# Substitutions in a minibinder against nitrogen regulatory protein P-II

The binder covered a surface of nitrogen regulatory protein P-II from Pseudomonadota made of two helical stretches and the loops following them, with small, nonpolar residues lying among charged ones. All structures were modelled, and every effect on binding was a computational judgement of the interface rather than a measurement.

Target sequence: MKEIKAYVHASRIADVIAGLKGSTVWGDPNHDEHNLAVYVVKGSLVPLDDAERHYSLELGEEIINEYKVELHCHDEDVPALVDVIRRTARTGSAVAGWIYVMDIASAEPIR

Starting binder, 73 residues: GEEEDEREDQEIFNAVLAPARAAIRRLRAEAKAAEASGKSMTLRTLNQKILSIDIEADEKVDRKIEENRRLKQ

This is the structural model for those sequences.
Amino acid sequence: MKEIKAYVHASRIADVIAGLKGSTVWGDPNHDEHNLAVYVVKGSLVPLDDAERHYSLELGEEIINEYKVELHCHDEDVPALVDVIRRTARTGSAVAGWIYVMDIASAEPIR
Amino acid sequence: GEEEDEREDQEIFNAVLAPARAAIRRLRAEAKAAEASGKSMTLRTLNQKILSIDIEADEKVDRKIEENRRLKQ
Repeated sequence: MKEIKAYVHASRIADVIAGLKGSTVWGDPNHDEHNLAVYVVKGSLVPLDDAERHYSLELGEEIINEYKVELHCHDEDVPALVDVIRRTARTGSAVAGWIYVMDIASAEPIR
Repeated sequence: GEEEDEREDQEIFNAVLAPARAAIRRLRAEAKAAEASGKSMTLRTLNQKILSIDIEADEKVDRKIEENRRLKQ
């Protein structure tokens, strides 16, 4: 089993989520097979416009609000889901985000 | 040079992406309005349509970038 993490611009997050859930490999929506989680994070992705820019005194630098997406999936589904994220998260910037694929040693639902 | 090629690629990307984003916004607005009238599509169907629009736009960008580079040879 793998964990996929992705950091994407706020302007793309809705389409990234829609793309994941609309993928043929997403599985049965009634069984929560992926534990999709979405976080607002402060990050250093290149702003798309001036409205995204702000300075953080705490971080000592210019940052933007961006989104982290986390999900788990079967190993065989990783290529399809990474491709969905890659194709839906594009902004035209040289680097529009990052996708990480990580091994999960064990996972089980809490009952 | 490479800077001009990257700028041209960005312009192609924006020209293709903007209409696709607008189409997705309209699709979401239509789905929300249809929900209010009791005729909404399923969320899965909506998500599949959104992904299809994004995939088509992605493929179109790549084709146009490829075409632009060939015309400059």

In the starting design, the first reference, binder helix 1 laid F13 against target R90, T91 and G92, and paired R28 with target D15. Helix 2 placed I50 on target A18 and L51 on target G19 and V84, while its D54, D58, E59 and D62 formed salt bridges with target arginines. All substitutions below were in the binder.

Variant 1. Here L51V/D62S was examined, and predicted binding was greatly diminished. L51 had rested on target G19 and V84, and D62 had paired with target R90. The variant could not be placed reliably, so the shorter valine, the lost charge or both may have been responsible.

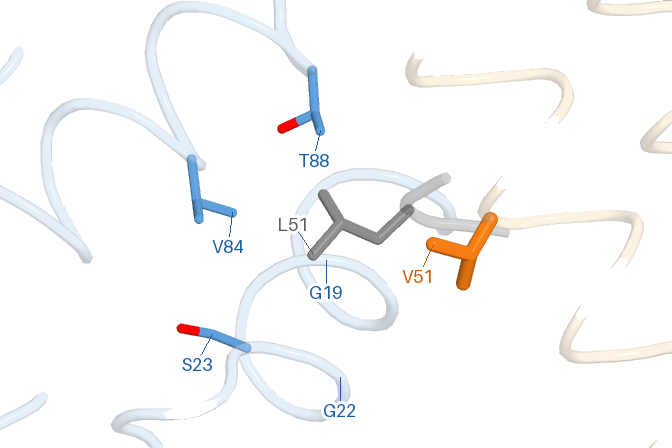
L51V laid onto the reference pose near target G19 and V84, with the old side chain gray, the new one orange and target residues blue. Each close-up shows one of several predicted models, with close polar atoms joined by dashes; the discussion ignores those that don't recur across predictions.

Variant 2. With N47Y made, recognition of the target was expected to deteriorate. The tyrosine kept the asparagine's contacts with target A18 and K21 and also reached P29, as did binder L43 and R44. However, E59 lost its salt bridge to target R87, and D54 its packing on target D15. Gains at one end of helix 2 may have come at the other end's expense.

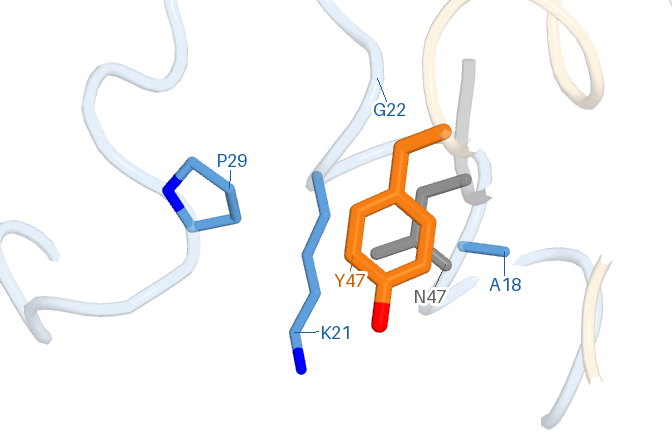
N47Y beside target A18, K21 and P29.

Variant 3. For R21K/I53V, the predicted outcome was a large loss of affinity. R21 had lain against the like-charged target R12, and I53 had made no steady contact. No dependable pose emerged, and the old contacts did not explain why such conservative changes cost so much.

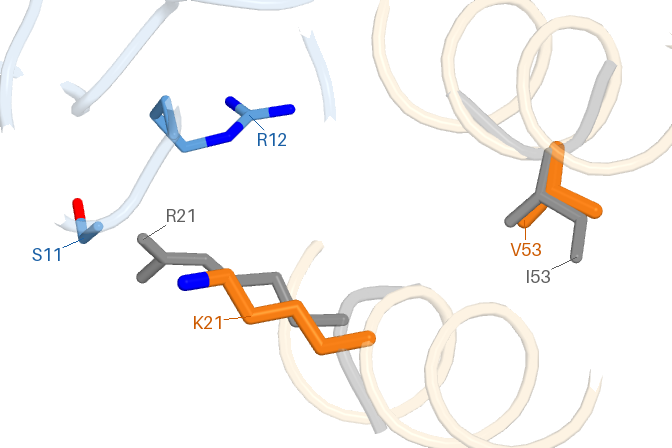
R21K/I53V near target S11 and R12.

Variant 4. Applied to this binder, D58S was predicted to be beneficial. The aspartate had formed salt bridges with target R87 and R90, whereas the serine hydrogen-bonded to R90, including through a backbone contact. A small, neutral side chain perhaps allowed a closer fit, with E59 and D62 still supplying negative charge. This variant became the reference.

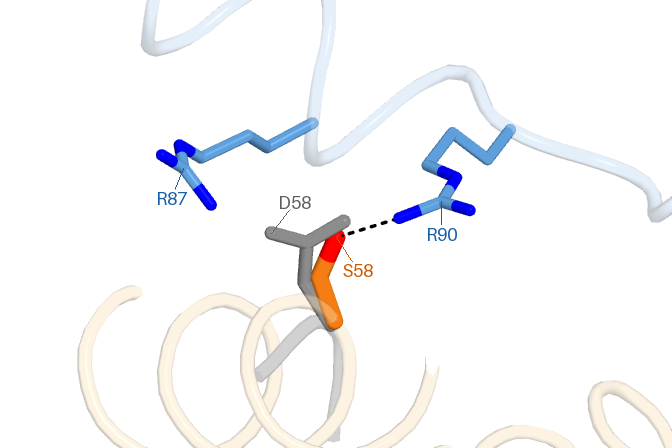
D58S with target R87 and R90.

Variant 5. R44K/N47Y/I55T yielded a tighter binder in the model. R44 had only grazed the target, but K44 hydrogen-bonded to the backbone of target K21, S23 and G27 and packed on P29. Y47 again reached P29, while T55 had less contact with target R87 than the isoleucine had. Lysine's ammonium group suits a cluster of backbone carbonyls, which may have offset the earlier cost of N47Y, although its contribution was not isolated. All three were carried forward.

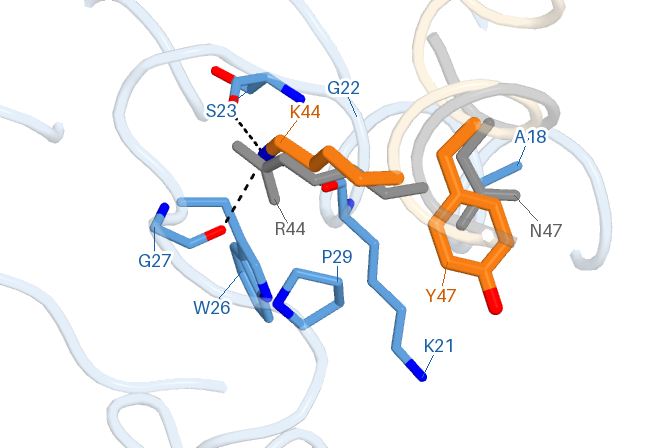
R44K/N47Y with target K21, S23, G27 and P29.

Variant 6. D54Y was examined next, and it diminished predicted binding. The aspartate had paired with target R12 but sat close to the like-charged D15; the tyrosine hydrogen-bonded to and packed on both. Meanwhile, binder R21 lost its contacts with target R12 and R90, and R28 its packing on target A14. These losses, with that of the salt bridge, may have outweighed the new bonds.

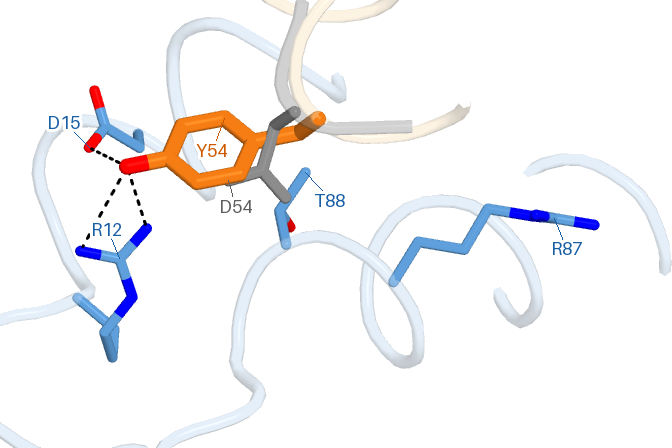
D54Y among target R12, D15 and T88.

Variant 7. When I24V/D54Y/E59D was made, recognition was expected to improve. V24, like the isoleucine, only brushed target D15, and the shorter D59 kept the salt bridge to target R87 without packing on it. Y54 again bonded to target R12 and D15, with the same helix 1 losses as before. The reversal pointed to I24V, E59D or both, but the contacts did not explain it. This became the reference.

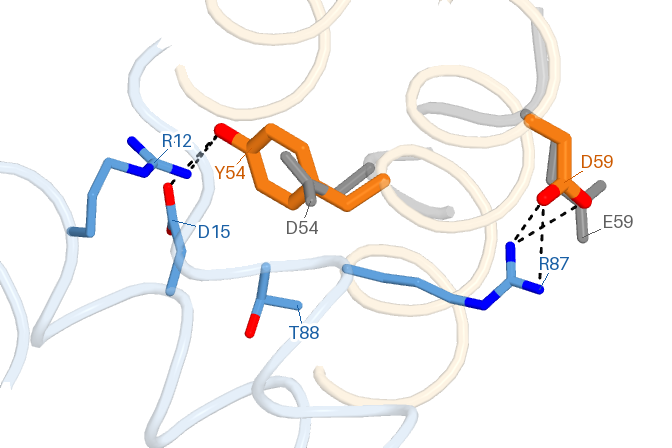
D54Y/E59D with target R12, D15 and R87.

Variant 8. The prediction for G1S/R21Y/K49G was a large loss of affinity. Neither G1 nor K49 had touched the target steadily, and R21 had sat near target R12. Glycine can weaken a helix, but with no credible pose, the cause remained open.

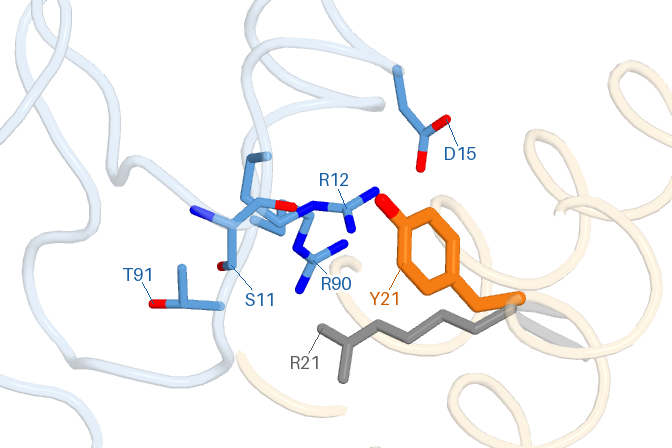
R21Y laid onto the reference pose near target R12 and R90.

Variant 9. Y54N was predicted to be about neutral for binding. Asparagine reproduced the tyrosine's hydrogen bonds to target R12 and D15 and its packing on D15, although binder L51 lost contact with target S23. In this background, polar bonding apparently mattered more than the ring. The reference kept Y54.

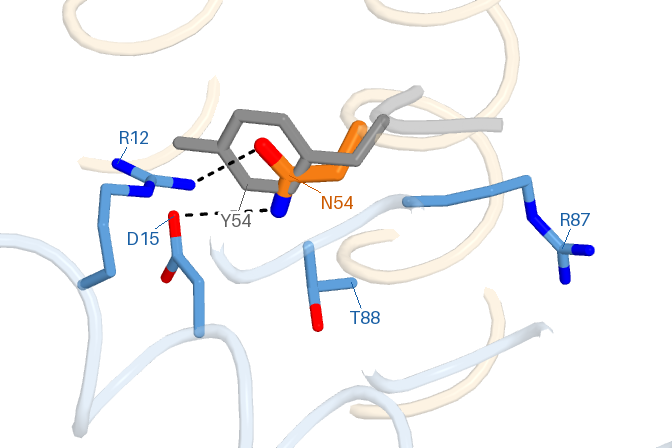
Y54N with target R12 and D15.

Variant 10. L17M/R21Y gave a binder computed to be tighter. Position 17 made no steady contact before or after. Y21 packed on target R12, replacing a like-charge pairing with a ring suited to lying against arginine. That plausibly helped, although variant 8 had shown that Y21 did not guarantee a gain. Both substitutions entered the reference.

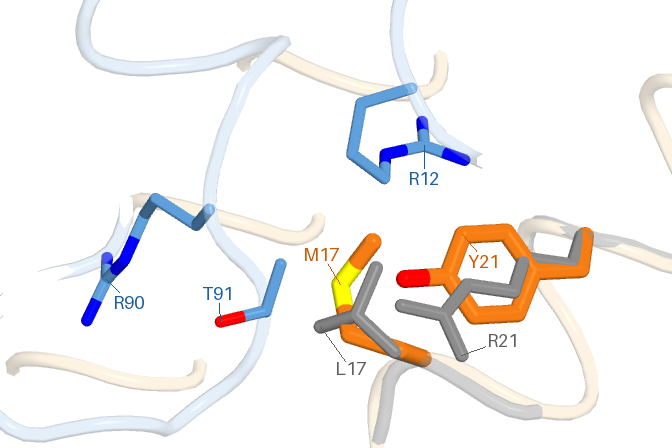
L17M/R21Y near target R12, R90 and T91.

Variant 11. Here F13V/R28Y/Y54K was examined, and modelled binding fell sharply, with no trustworthy pose. The changes removed the ring on target R90, T91 and G92, eliminated the salt bridge to target D15, and put a positive charge near target R12. Any of these could have contributed.

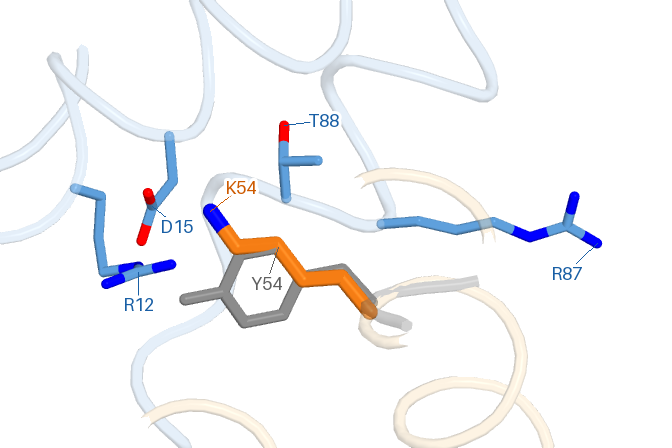
Y54K laid onto the reference pose among target R12, D15, R87 and T88.

Variant 12. With M41V/K49G made, recognition was expected to continue essentially unaltered. Neither loop position 41 nor helix 2 position 49 held a steady target contact before or after. Glycine at 49 was tolerated here, making it unlikely to be the sole explanation for variant 8. The reference was retained.

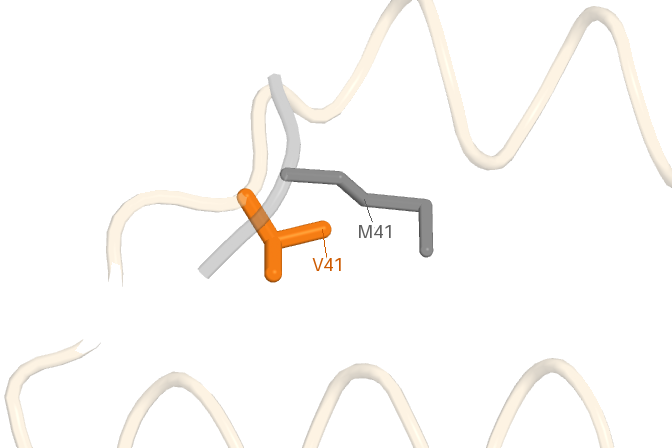
M41V, with no target residue close enough to be drawn.

Variant 13. For Y47W/V61E/D62R, the predicted outcome was a steep drop in affinity. W47 kept the tyrosine's contacts, and E61 replaced packing on target R90 with a salt bridge. R62, however, gave up the aspartate's bridge to R90 and sat near the like-charged target R87. Binder Q10 and S58 also lost backbone hydrogen bonds, though Y21 and Y54 gained bonds. The charge reversal was a plausible but unisolated cause.

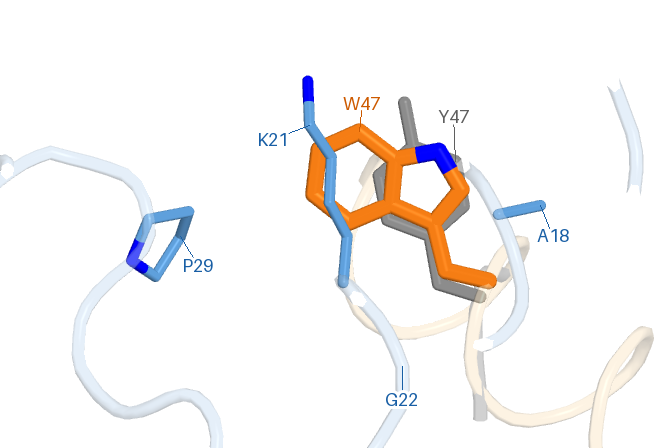
Y47W beside target A18, K21 and P29.

Variant 14. Applied to the reference, I50V/Y54L was predicted to be highly detrimental. I50 had covered target A18, and Y54 had hydrogen-bonded to target D15. No reliable pose was found. Valine has less reach, and leucine cannot make the side-chain bond that tyrosine and asparagine shared, so either may have mattered.

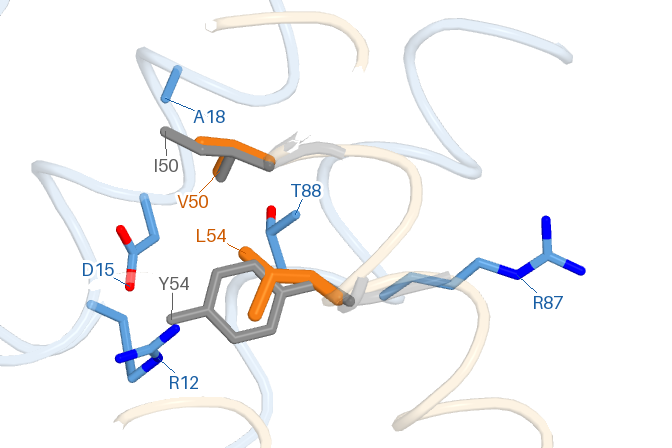
I50V/Y54L laid onto the reference pose near target R12, D15 and A18.

Variant 15. F13T/Y47Q/S58D yielded a much looser binder in the model. T13 lost contact with target T91, and Q47 with target P29. D58 regained salt bridges to target R87 and R90 in place of the serine's hydrogen bonds. Binder Q10 and K44 each lost a bond to the target backbone. The result agreed with the earlier preference for S58, but losing two aromatic rings may also have counted.

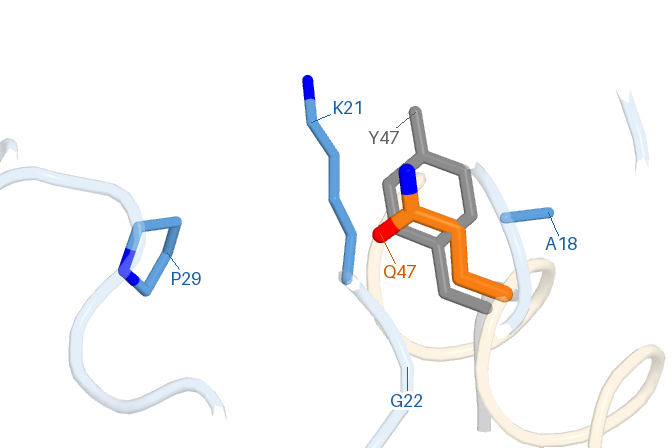
Y47Q beside target A18, K21 and P29.

Variant 16. K44Y/L51R/D62E was examined, and predicted binding was severely diminished, leaving no convincing pose. K44 had bonded to the target backbone at K21, S23 and G27, L51 had covered target G19, S23 and V84, and D62 had paired with target R90. Glutamate preserved the charge, so losing the lysine or forcing arginine onto a largely nonpolar patch seemed likelier causes.

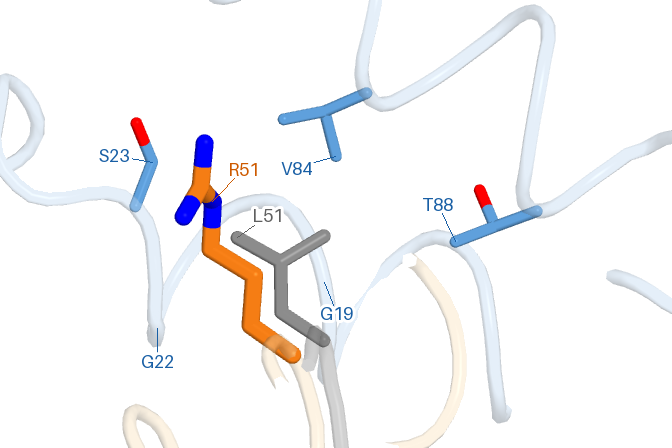
L51R near target G19, S23 and V84.

The best design overall was variant 10, carrying L17M/R21Y/I24V/R44K/N47Y/D54Y/I55T/D58S/E59D. Its interface was modelled with confidence, and it was predicted to bind far better than the start.

Final binder: GEEEDEREDQEIFNAVMAPAYAAVRRLRAEAKAAEASGKSMTLKTLYQKILSIYTEASDKVDRKIEENRRLKQ

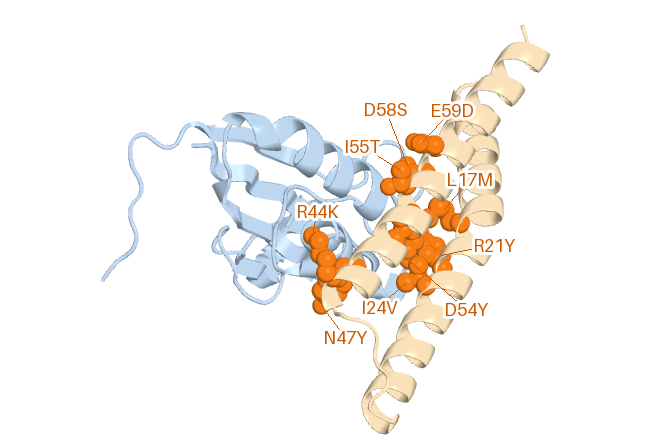
The final complex, with the target pale blue, the binder pale orange and side chains differing from the start as orange spheres.

Against this target, the predictions favored a nonpolar centre, with binder I50 on target A18 and L51 on target G19 and V84, and aromatic rings at binder 13 and 21 against the target's R90–G92 loop and R12. Binder K44 bonded to the backbone of target K21, S23 and G27, with Y47 alongside on P29. Target D15 was served by binder R28 and an uncharged hydrogen-bonding residue at 54, tyrosine or asparagine. Target R87 and R90 were best met by a small serine at binder 58 and acids at 59 and 62.

The predictions disfavored shrinking the nonpolar contacts, placing positive charge at binder 51, 54 or 62, and restoring aspartate at 58, though only the preference at 58 was tested alone. Tyrosines at 47 and 54 each lowered predicted binding as single changes and were favored only alongside other substitutions.